Ranking antibody variants against a worm HARP domain

The starting design is an antibody Fv of 234 residues, and the modeling cannot say with confidence where it sits on its target. That target is the HARP domain of the Caenorhabditis elegans SWI/SNF-related matrix-associated actin-dependent regulator of chromatin subfamily A-like protein 1 homolog.

Target sequence: PTSLIKPTIGVKLKLDIGDRIKIEFYPFHSAVIDLIKQVPSRNYDPAKRSWTVASSDHITISNILKNATAVKVELEPLP

Starting design: VH: QVQLQQSGPRLVRPSQTLSLTCAISGDSLSSSNVDWSWIRQSPSRGLEWLGRTFMGGSPYNDYAVSVKSRITVNPDTSRNQFTLQLNSVTPEDTALYYCARAEEGGHGVDFDYWGQGTLVTVSS VL: QSALTQPASVSGSPGQSITISCTGTSSDIGDYNGFSWYQQHPDKAPKVLLYDVSQRASGVSSRFSGSKSGNTASLTISGLQAEDQADYHCSSLTSGNLLVFGGGTKLTVL

Computed backbone of the complex, before any changes:
């Protein structure tokens, strides 16, 4: 049954303007937002519909995403 | 332009299965930036989101807690449509049923295209 | 009972401003910014007005604005017009990637 299977969320980190990291994820899932909100530098821009964190938090956000338990995260790190 | 065309029976007897189909034109069920939902509306409970299917990447479904034990949403990419199956219906399932598209973009709650609505009556 | 609470009805005169509230719990609303407002005229499907709390959908008048404080979102309609008479629904993303709607608010323009 689908209720017993964790969805797989592809997450991609990209450098963004202003020493930020843009976090893209597909499909949408609130569990990813919960993970991003653990990082104090997080920001959501509703005009762009995008989440970012400070570039200095790269290791922190990467570790939080890699350790996700509510969903399976397939992380594409910064190039 | 995106259009959602609903079909299915309008009268269902108690204990039977309610089945509705939503056919998509002007977009693909597999589009990576959208998901597809069933929503119903009744005078006593207003709008109720029932469930969704996402086919634009690794597929998944989500269902509202209130109907989770009785609902299935079945995508059919070859026909570019998705169906609602609600088992063991009672008169409390009488409602106007809509299918709708939501744009993904971090939130998944902005339904921009809706089907025409199907009033389903559950009665003996 | 709806997971989001709206007043059953509100009314206003042409030219006035009105505000419709939508309140949930922290487990149902407030933490995700996935908040939307819909306008529904009789015998029509709902039409999205605002998404992400305050972002206007394409073609929606700037007379419609939105805000959120804690677990309460608000839709404000300024410069009321007769055509604004409709039902208004709020919706939100909740935990577990699920969606909920409010019970709806009937706006009467007097």
């Amino acid at each position: 049954p689908t209720s017993l299977i964790k969805p797989t969320i592809g997450v991609k980190l990209k450098l963004d303007i202003g020493d930020r990291i843009k976090i893209e994820f597909y499909p949408f899932h609130s569990a990813v937002i919960d993970l991003i909100k653990q990082v104090p530098s997080r920001n959501y821009d509703p005009a762009k519909r995008s989440w970012t964190v400070a570039s200095s938090d790269h290791i922190t956000i990467s570790n939080i995403l890699k350790n996700a338990t509510a969903v399976k995260v397939e992380l594409e790190p910064l190039p | 332009q995106v259009q959602l065309q609903q079909s299915g029976p309008r009268l269902v007897r108690p204990s039977q299965t309610l089945s509705l189909t939503c056919a998509i034109s002007g977009d693909s069920l597999s589009s990576s930036n959208v998901d597809w939902s069933w929503i119903r509306q009744s005078p006593s409970r207003g709008l109720e989101w029932l469930g969704r299917t996402f086919m634009g990447g690794s597929p998944y479904n989500d269902y509202a807690v209130s109907v989770k034990s009785r609902i299935t949403v079945n995508p059919d990419t070859s026909r570019n449509q998705f169906t609602l199956q609600l088992n063991s219906v009672t008169p409390e399932d009488t409602a106007l049923y809509y299918c709708a598209r939501a744009e993904e973009g971090g939130h998944g709650v902005d339904f921009d295209y809706w089907g025409q609505g199907t009033l389903v009556t559950v009665s003996s | 009972q709806s997971a989001l609470t709206q007043p059953a009805s509100v009314s206003g005169s042409p030219g006035q401003s009105i505000t419709i509230s939508c309140t949930g719990t922290s487990s149902d609303i407030g933490d995700y910014n996935g908040f939307s407002w819909y306008q529904q005229h009789p015998d029509k499907a709902p039409k999205v007005l605002l998404y992400d709390v305050s972002q206007r959908a394409s073609g929606v008048s700037s007379r419609f604005s939105g805000s959120k404080s804690g677990n309460t979102a608000s839709l404000t309609i300024s410069g009321l017009q007769a055509e604004d008479q409709a039902d208004y629904h709020c919706s939100s993303l909740t935990s577990g990637n699920l969606l909920v709607f409010g019970g709806g608010t009937k706006l009467t323009v007097l």

All structures and binding effects here are computed estimates, untested by experiment. H: and L: mark the antibody's heavy and light chains, and target residues have no prefix. Numbering runs sequentially along each chain, without an antibody scheme. Each round mutates the best design so far and is compared with it.

Round 1. What happens with H:Asp112 to Lys and L:Gln55 to Glu? Result: The variant scores level with the start, which stays in place. The mutations reverse a charge in CDR-H3 and add one in CDR-L2, but neither design has a dependable pose from which to read contacts.

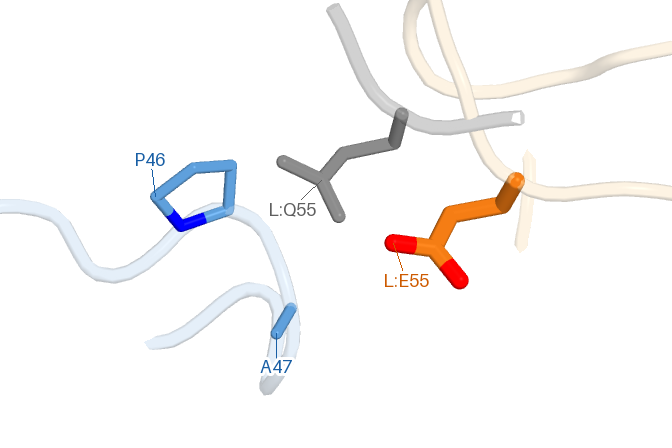
L:Gln55 to Glu, with the old side chain in gray, the new one in orange, and target residues Pro46 and Ala47 in blue. The close-ups each come from a single predicted structure, whose polar contacts are dashed; a bond that most other predictions lack is treated as absent in the text.

Round 2. How do L:Asp52 to Phe and L:Asn97 to Ser fare? Result: Predicted binding is just as poor as before, so neither is kept. An aromatic ring in CDR-L2 and a smaller polar group in CDR-L3 leave the antibody's placement unresolved.

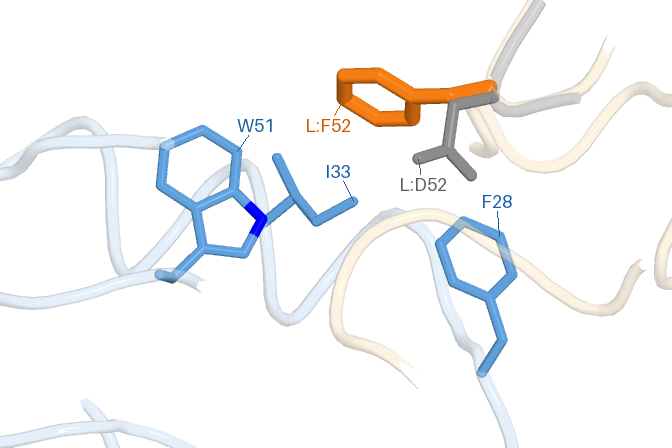
L:Asp52 to Phe with Phe28, Ile33 and Trp51, the old binder overlaid on the new pose.

Round 3. What about H:His107 to Arg and H:Gly108 to Ile, neighbors in CDR-H3? Result: The pair is predicted to be helpful and is carried forward. A credible pose appears, with H:Ile108 against the hydrophobic ring of Phe28. H:Arg107 lies along Arg49, although this brings two positive charges close together. Either mutation, or both, could account for the gain.

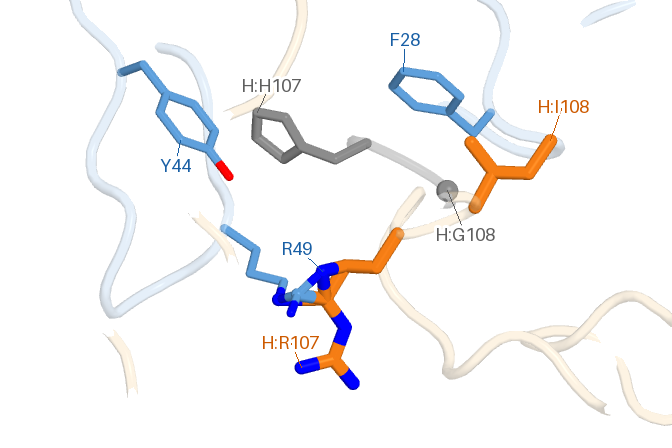
H:His107 to Arg and H:Gly108 to Ile with Phe28, Tyr44 and Arg49.

Round 4. What follows from H:Ser58 to Asn and H:Gly106 to Tyr? Result: Predicted binding is weaker, and both are dropped. Beforehand, H:Ser58 in CDR-H2 rests on Thr8 and H:Gly106 in CDR-H3 grazes Phe28. Afterward the pose is uncertain. A bulky ring may disturb a loop shape that glycine allows, but that mutation is not tested alone.

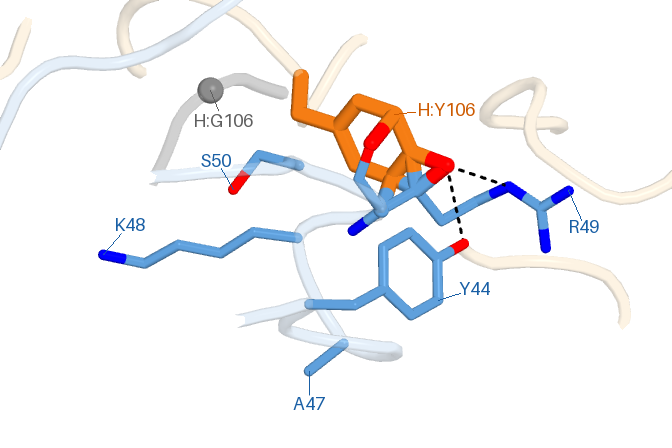
H:Gly106 to Tyr with Tyr44 and Ala47 through Ser50, the old binder overlaid on the new pose.

Round 5. How does the design respond to H:Arg107 to Ala, H:Asp110 to Glu and L:Ser95 to Lys? Result: It scores below the round 3 design, which stays. There, H:Arg107 leans on Arg49, H:Asp110 forms a salt bridge with the same residue, and L:Ser95 in CDR-L3 brushes Ser30. The variant has no reliable placement, so its contacts cannot show which mutation is responsible.

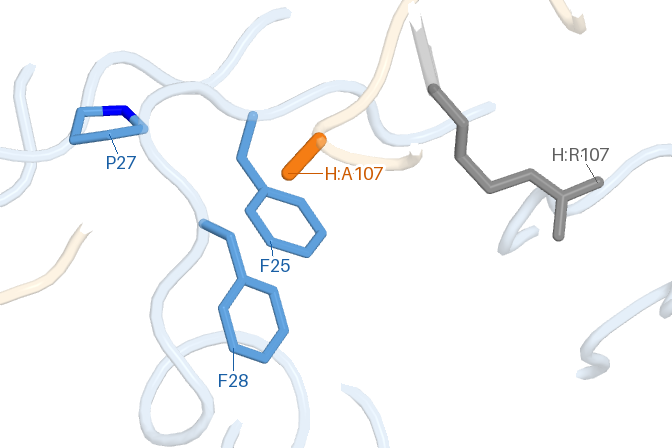
H:Arg107 to Ala with Phe25, Pro27 and Phe28, the old binder overlaid on the new pose.

Round 6. What if H:Arg107 to Ala comes with L:Asn33 to Asp? Result: This pairing is predicted to be harmful and is set aside. Alanine removes the like charge beside Arg49, but also the long side chain that packs there. In CDR-L1, aspartate puts a charge where L:Asn33 meets the nonpolar Phe28. Either change might explain why the pose becomes doubtful.

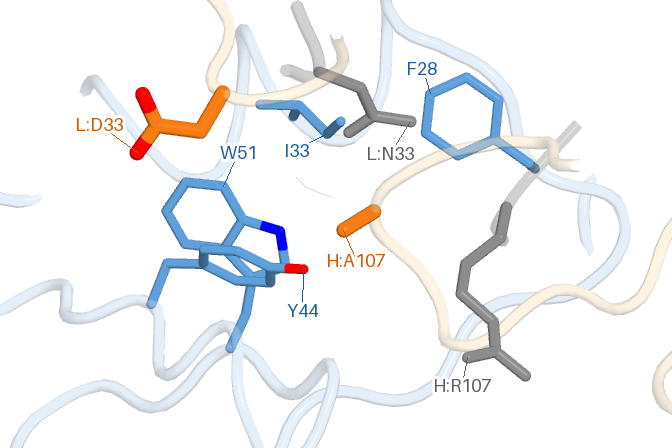
H:Arg107 to Ala and L:Asn33 to Asp with Phe28, Ile33, Tyr44 and Trp51, the old binder overlaid on the new pose.

Round 7. Where do H:Arg107 to Gly, H:Asp110 to Glu and L:Gln55 to Glu lead? Result: The variant scores below the best design so far and is discarded. The two original heavy-chain residues contact Arg49 and L:Gln55 rests on Pro46, whereas the variant cannot be placed confidently. Rounds 5 to 7 all shorten H:Arg107, suggesting that its reach matters despite the nearby like charge.

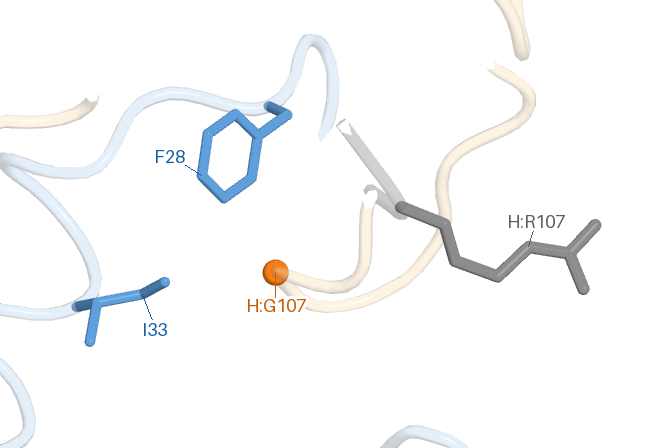
H:Arg107 to Gly with Phe28 and Ile33, the old binder overlaid on the new pose.

Round 8. What do H:Glu104 to Gln, H:Val109 to Tyr and H:Asp110 to Glu do in CDR-H3? Result: Predicted binding is much stronger, and all three are kept. Where H:Glu104 only skims Arg49, H:Gln104 packs against Phe28 and hydrogen-bonds to its backbone. H:Tyr109 also reaches Phe28, while valine has no lasting contact. The pose shifts: H:Glu103 takes over the Arg49 salt bridge from position H:110, and H:Arg107 leaves the like charge for Tyr44. H:Tyr60 loses His29 and L:Tyr32 loses its bond to Asp34, but better enclosure of Phe28 and less repulsion plausibly outweigh those losses.

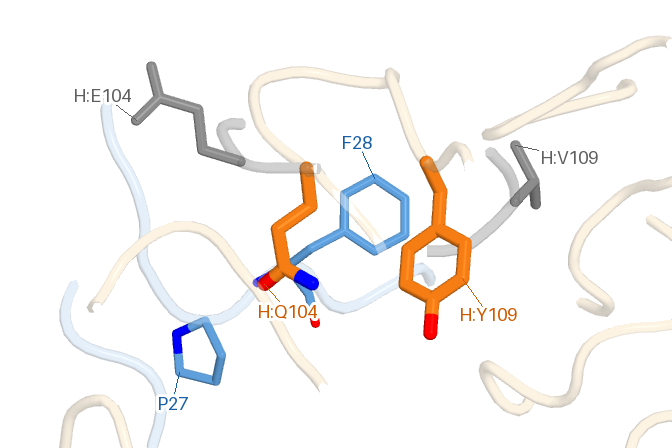
H:Glu104 to Gln and H:Val109 to Tyr with Pro27 and Phe28, the old binder overlaid on the new pose.

Round 9. In this pose, what is the effect of H:Arg107 to Ala with L:Leu93 to Val? Result: The variant scores far below the round 8 design, which is retained. H:Arg107 lies against Tyr44 and Trp51, rings that suit its flat, positively charged end, and L:Leu93 in CDR-L3 presses on Phe28. With both shortened, no trustworthy pose remains, probably because too much packing is lost.

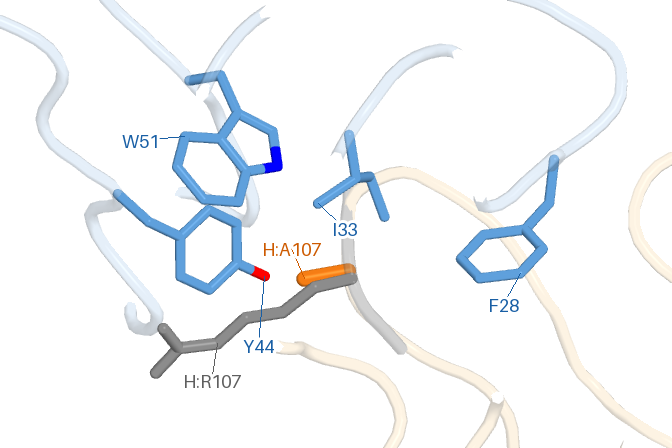
H:Arg107 to Ala with Phe28, Ile33, Tyr44 and Trp51.

Round 10. How do H:Ser32 to Thr, H:Glu103 to Tyr and L:Ser95 to Lys compare? Result: Together they score above the best design so far and are adopted. Position H:32 in CDR-H1 grazes Tyr26 either way. H:Tyr103 trades the Arg49 salt bridge for a light touch, and L:Lys95 does likewise with a backbone hydrogen bond to Ser30. H:Gln104 gains packing on Pro27, while L:Asp31 loses its salt bridge to Lys37. These contacts do not readily explain the gain.

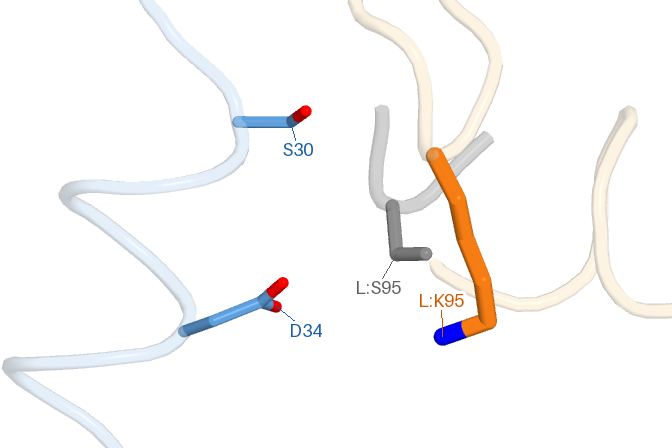
L:Ser95 to Lys with Ser30 and Asp34.

Round 11. What comes of H:Gly56 to Tyr and H:Ile108 to Gly? Result: Predicted binding is stronger, so both go forward. In CDR-H2, where glycine makes no steady contact, H:Tyr56 packs against Gly10, Tyr26 and Glu74 and hydrogen-bonds to Glu74. Position H:108, back to its starting glycine, swaps packing on Arg49 for a backbone hydrogen bond to it. Backbone bonds also form from H:Gly105 to Arg49 and from H:Val34 to Tyr26, and H:Tyr103 settles on Arg49. Together these appear to outweigh packing lost elsewhere at Pro7, Thr8 and Tyr26.

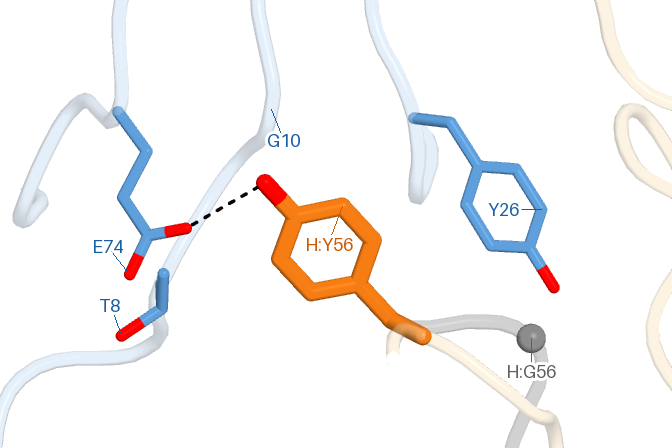
H:Gly56 to Tyr with Thr8, Gly10, Tyr26 and Glu74.

Round 12. What changes with H:Asn33 to Arg, H:Met55 to Val and H:Gln104 to Gly? Result: The set is predicted to be harmful and is not kept. H:Asn33 and H:Met55 only brush Tyr26; the new arginine forms a salt bridge with Glu24, and the valine has no stable contact. H:Gly104 gives up glutamine's packing on Tyr26 and Phe28 and its bond to the Phe28 backbone, while H:Tyr56 loses its bond to Glu74. The salt bridge and some regained packing seem insufficient compensation.

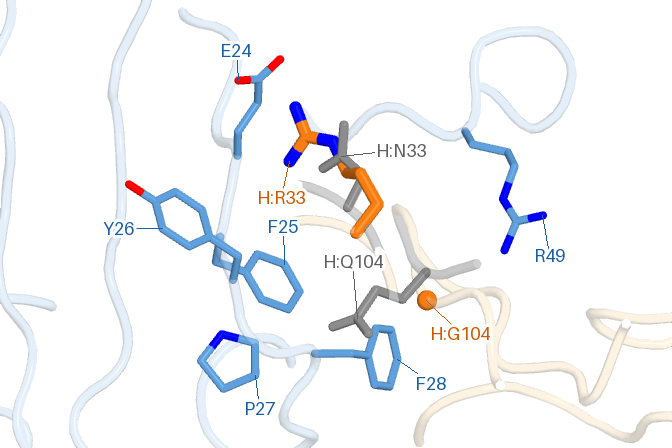
H:Gln104 to Gly and H:Asn33 to Arg with Glu24 through Phe28 and Arg49.

Round 13. How does the interface take H:Phe54 to Tyr and H:Tyr109 to Trp? Result: Predicted binding is much weaker, and the round 11 design stays. H:Phe54 in CDR-H2 covers Tyr26 and Pro27, but tyrosine keeps only Pro27. H:Trp109 still meets Phe28. Although new contacts form elsewhere, H:Tyr56 stops packing on Glu74, H:Gln104 leaves Tyr26 and H:Gly105 loses its bond to Arg49. The larger side chains may push a close fit out of alignment.

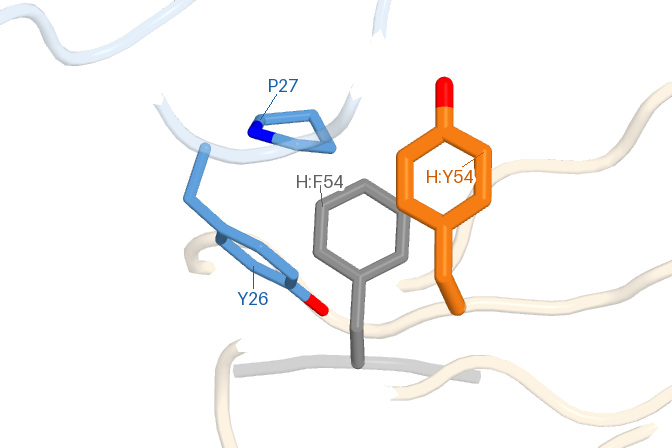
H:Phe54 to Tyr with Tyr26 and Pro27.

Round 14. What about H:Met55 to Phe with H:Arg107 to His? Result: This variant scores far below the best design so far and is dropped. Position H:55 still only skims Tyr26, and histidine keeps arginine's packing on Tyr44 and Trp51 and its backbone bond to Tyr44, so the direct contacts explain little. Elsewhere, alongside some gains, H:Tyr56 loses Tyr26 and H:Tyr109 loses Phe28. Histidine, shorter and mostly neutral, may also attract the target's rings less than arginine does.

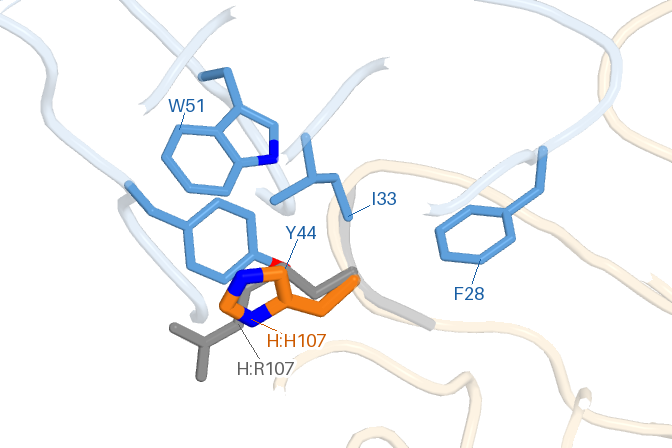
H:Arg107 to His with Phe28, Ile33, Tyr44 and Trp51.

Round 15. What happens when H:Phe54 to Tyr joins H:Met55 to Phe and H:Arg107 to His? Result: The trio is predicted to be very harmful, and none is retained. H:Phe55 gains a backbone hydrogen bond to Tyr26, and H:His107 adds packing on Ile33. However, H:Tyr54 again loses Tyr26, and H:Tyr56 exchanges packing on Glu74 for contacts with Thr8, Pro27 and the Gly10 backbone. Added contacts do not necessarily make a better predicted fit.

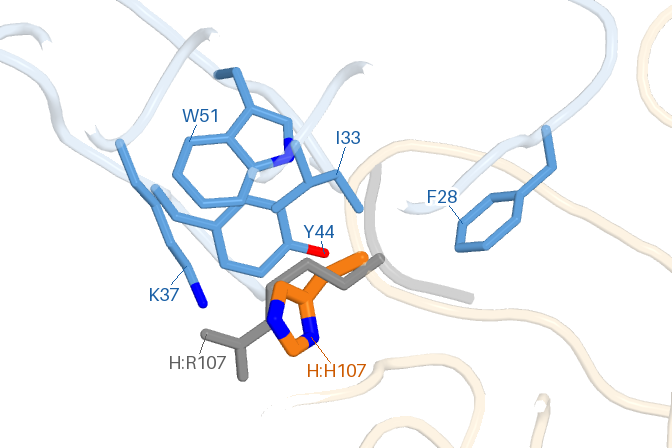
H:Arg107 to His with Phe28, Ile33, Lys37, Tyr44 and Trp51.

Round 16. How do H:Val34 to Trp and H:Tyr109 to Trp perform? Result: They score far below the round 11 design and are discarded. In CDR-H1, valine's backbone hydrogen bond to Tyr26 gives way to a glancing contact, while H:Trp109 stays on Phe28. New backbone bonds appear elsewhere, but H:Phe54 loses Tyr26 and H:Tyr56 loses its bond to Glu74. As in round 13, excess bulk is a plausible cause.

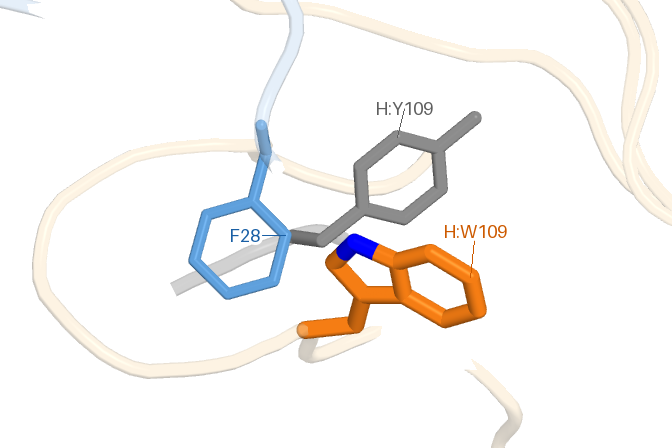
H:Tyr109 to Trp with Phe28.

Round 17. What do H:Asn33 to Glu and L:Asn97 to Leu bring? Result: Predicted binding is far weaker, so neither is kept. L:Asn97 hydrogen-bonds to the Phe28 backbone and rests on His29, whereas H:Asn33 hardly reaches Tyr26. The variant has no convincing pose. Leucine's side chain cannot make that hydrogen bond, and the glutamate might be repelled by Glu24, though the two effects cannot be separated.

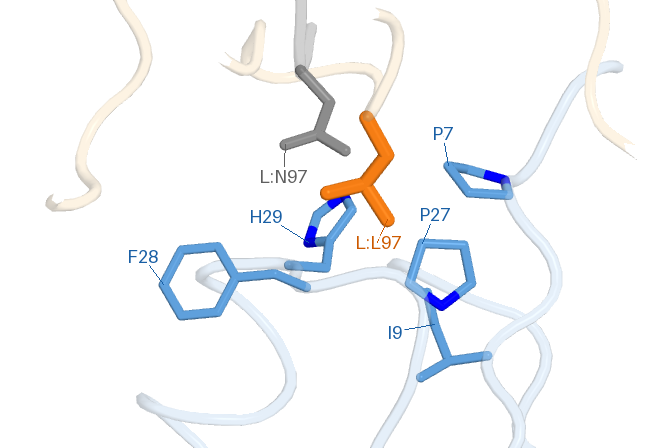
L:Asn97 to Leu with Pro7, Ile9, Pro27, Phe28 and His29.

Round 18. Where does H:Asn33 to Arg with H:Gln104 to Ser rank? Result: It scores far below the best design so far, which is unchanged. H:Arg33 again replaces a faint Tyr26 contact with a salt bridge to Glu24. Serine still touches Phe28, but lacks glutamine's bond to that backbone and its packing on Tyr26. Despite gains elsewhere, H:Phe54 also loses Tyr26 and H:Gly105 its bond to Arg49. Shortening H:Gln104 is a likely cost here and in round 12, but both variants carry H:Arg33, which could contribute too.

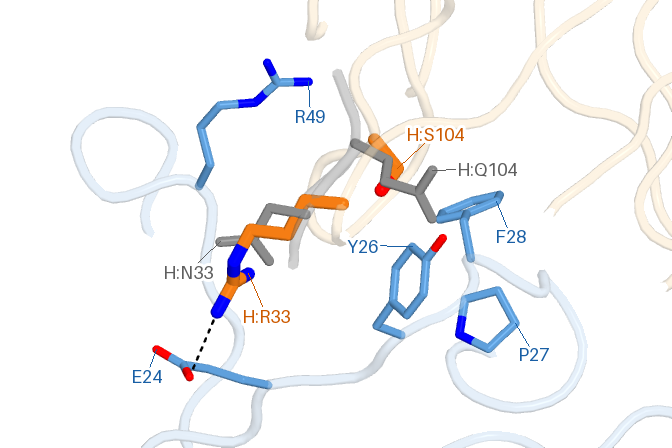
H:Gln104 to Ser and H:Asn33 to Arg with Glu24, Tyr26, Pro27, Phe28 and Arg49.

The best design overall is the one from round 11, with a confidently modeled interface and much stronger predicted binding than the start. It carries H:Ser32 to Thr, H:Gly56 to Tyr, H:Glu103 to Tyr, H:Glu104 to Gln, H:His107 to Arg, H:Val109 to Tyr, H:Asp110 to Glu and L:Ser95 to Lys.

Final design: VH: QVQLQQSGPRLVRPSQTLSLTCAISGDSLSSTNVDWSWIRQSPSRGLEWLGRTFMYGSPYNDYAVSVKSRITVNPDTSRNQFTLQLNSVTPEDTALYYCARAYQGGRGYEFDYWGQGTLVTVSS VL: QSALTQPASVSGSPGQSITISCTGTSSDIGDYNGFSWYQQHPDKAPKVLLYDVSQRASGVSSRFSGSKSGNTASLTISGLQAEDQADYHCSSLTKGNLLVFGGGTKLTVL

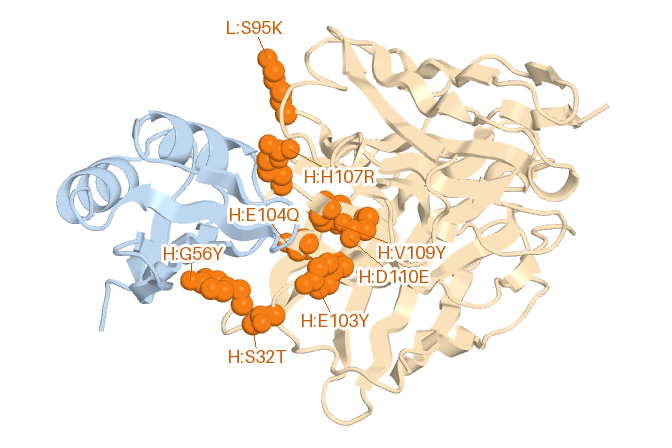
The whole final complex, with the target in pale blue, the binder in pale orange and side chains that differ from the start as orange spheres.

What does this target want from a binder? Every round combines mutations, so preferences at single positions are inferences. The predictions favor surrounding the stretch from Tyr26 to His29 with both nonpolar packing and hydrogen bonds. H:Phe54 covers Tyr26 and Pro27, H:Tyr109 and L:Leu93 pack against Phe28, and the amide side chains of H:Gln104 and L:Asn97 bond to the Phe28 backbone. H:Val34 holds Tyr26 through its own backbone, and a tyrosine at H:56 extends the interface to Gly10 and Glu74.

On the neighboring surface, the predictions favor a long, positively charged arginine at H:107 against Tyr44 and Trp51. Arg49 is held by the backbones of H:Gly105 and H:Gly108, by packing from H:Tyr103 and the framework residue L:Tyr51, and by H:Glu110, which forms a salt bridge with it in the final model. L:Tyr32 adds contacts with Ile33 and Lys37 on the helix.

The predictions disfavor variants that shorten H:Arg107, cut back H:Gln104, make L:Asn97 nonpolar, or enlarge H:Val34, H:Phe54 or H:Tyr109. They favor preserving the fit around Tyr26, Phe28 and Arg49 over adding a salt bridge or extra bulk at its expense.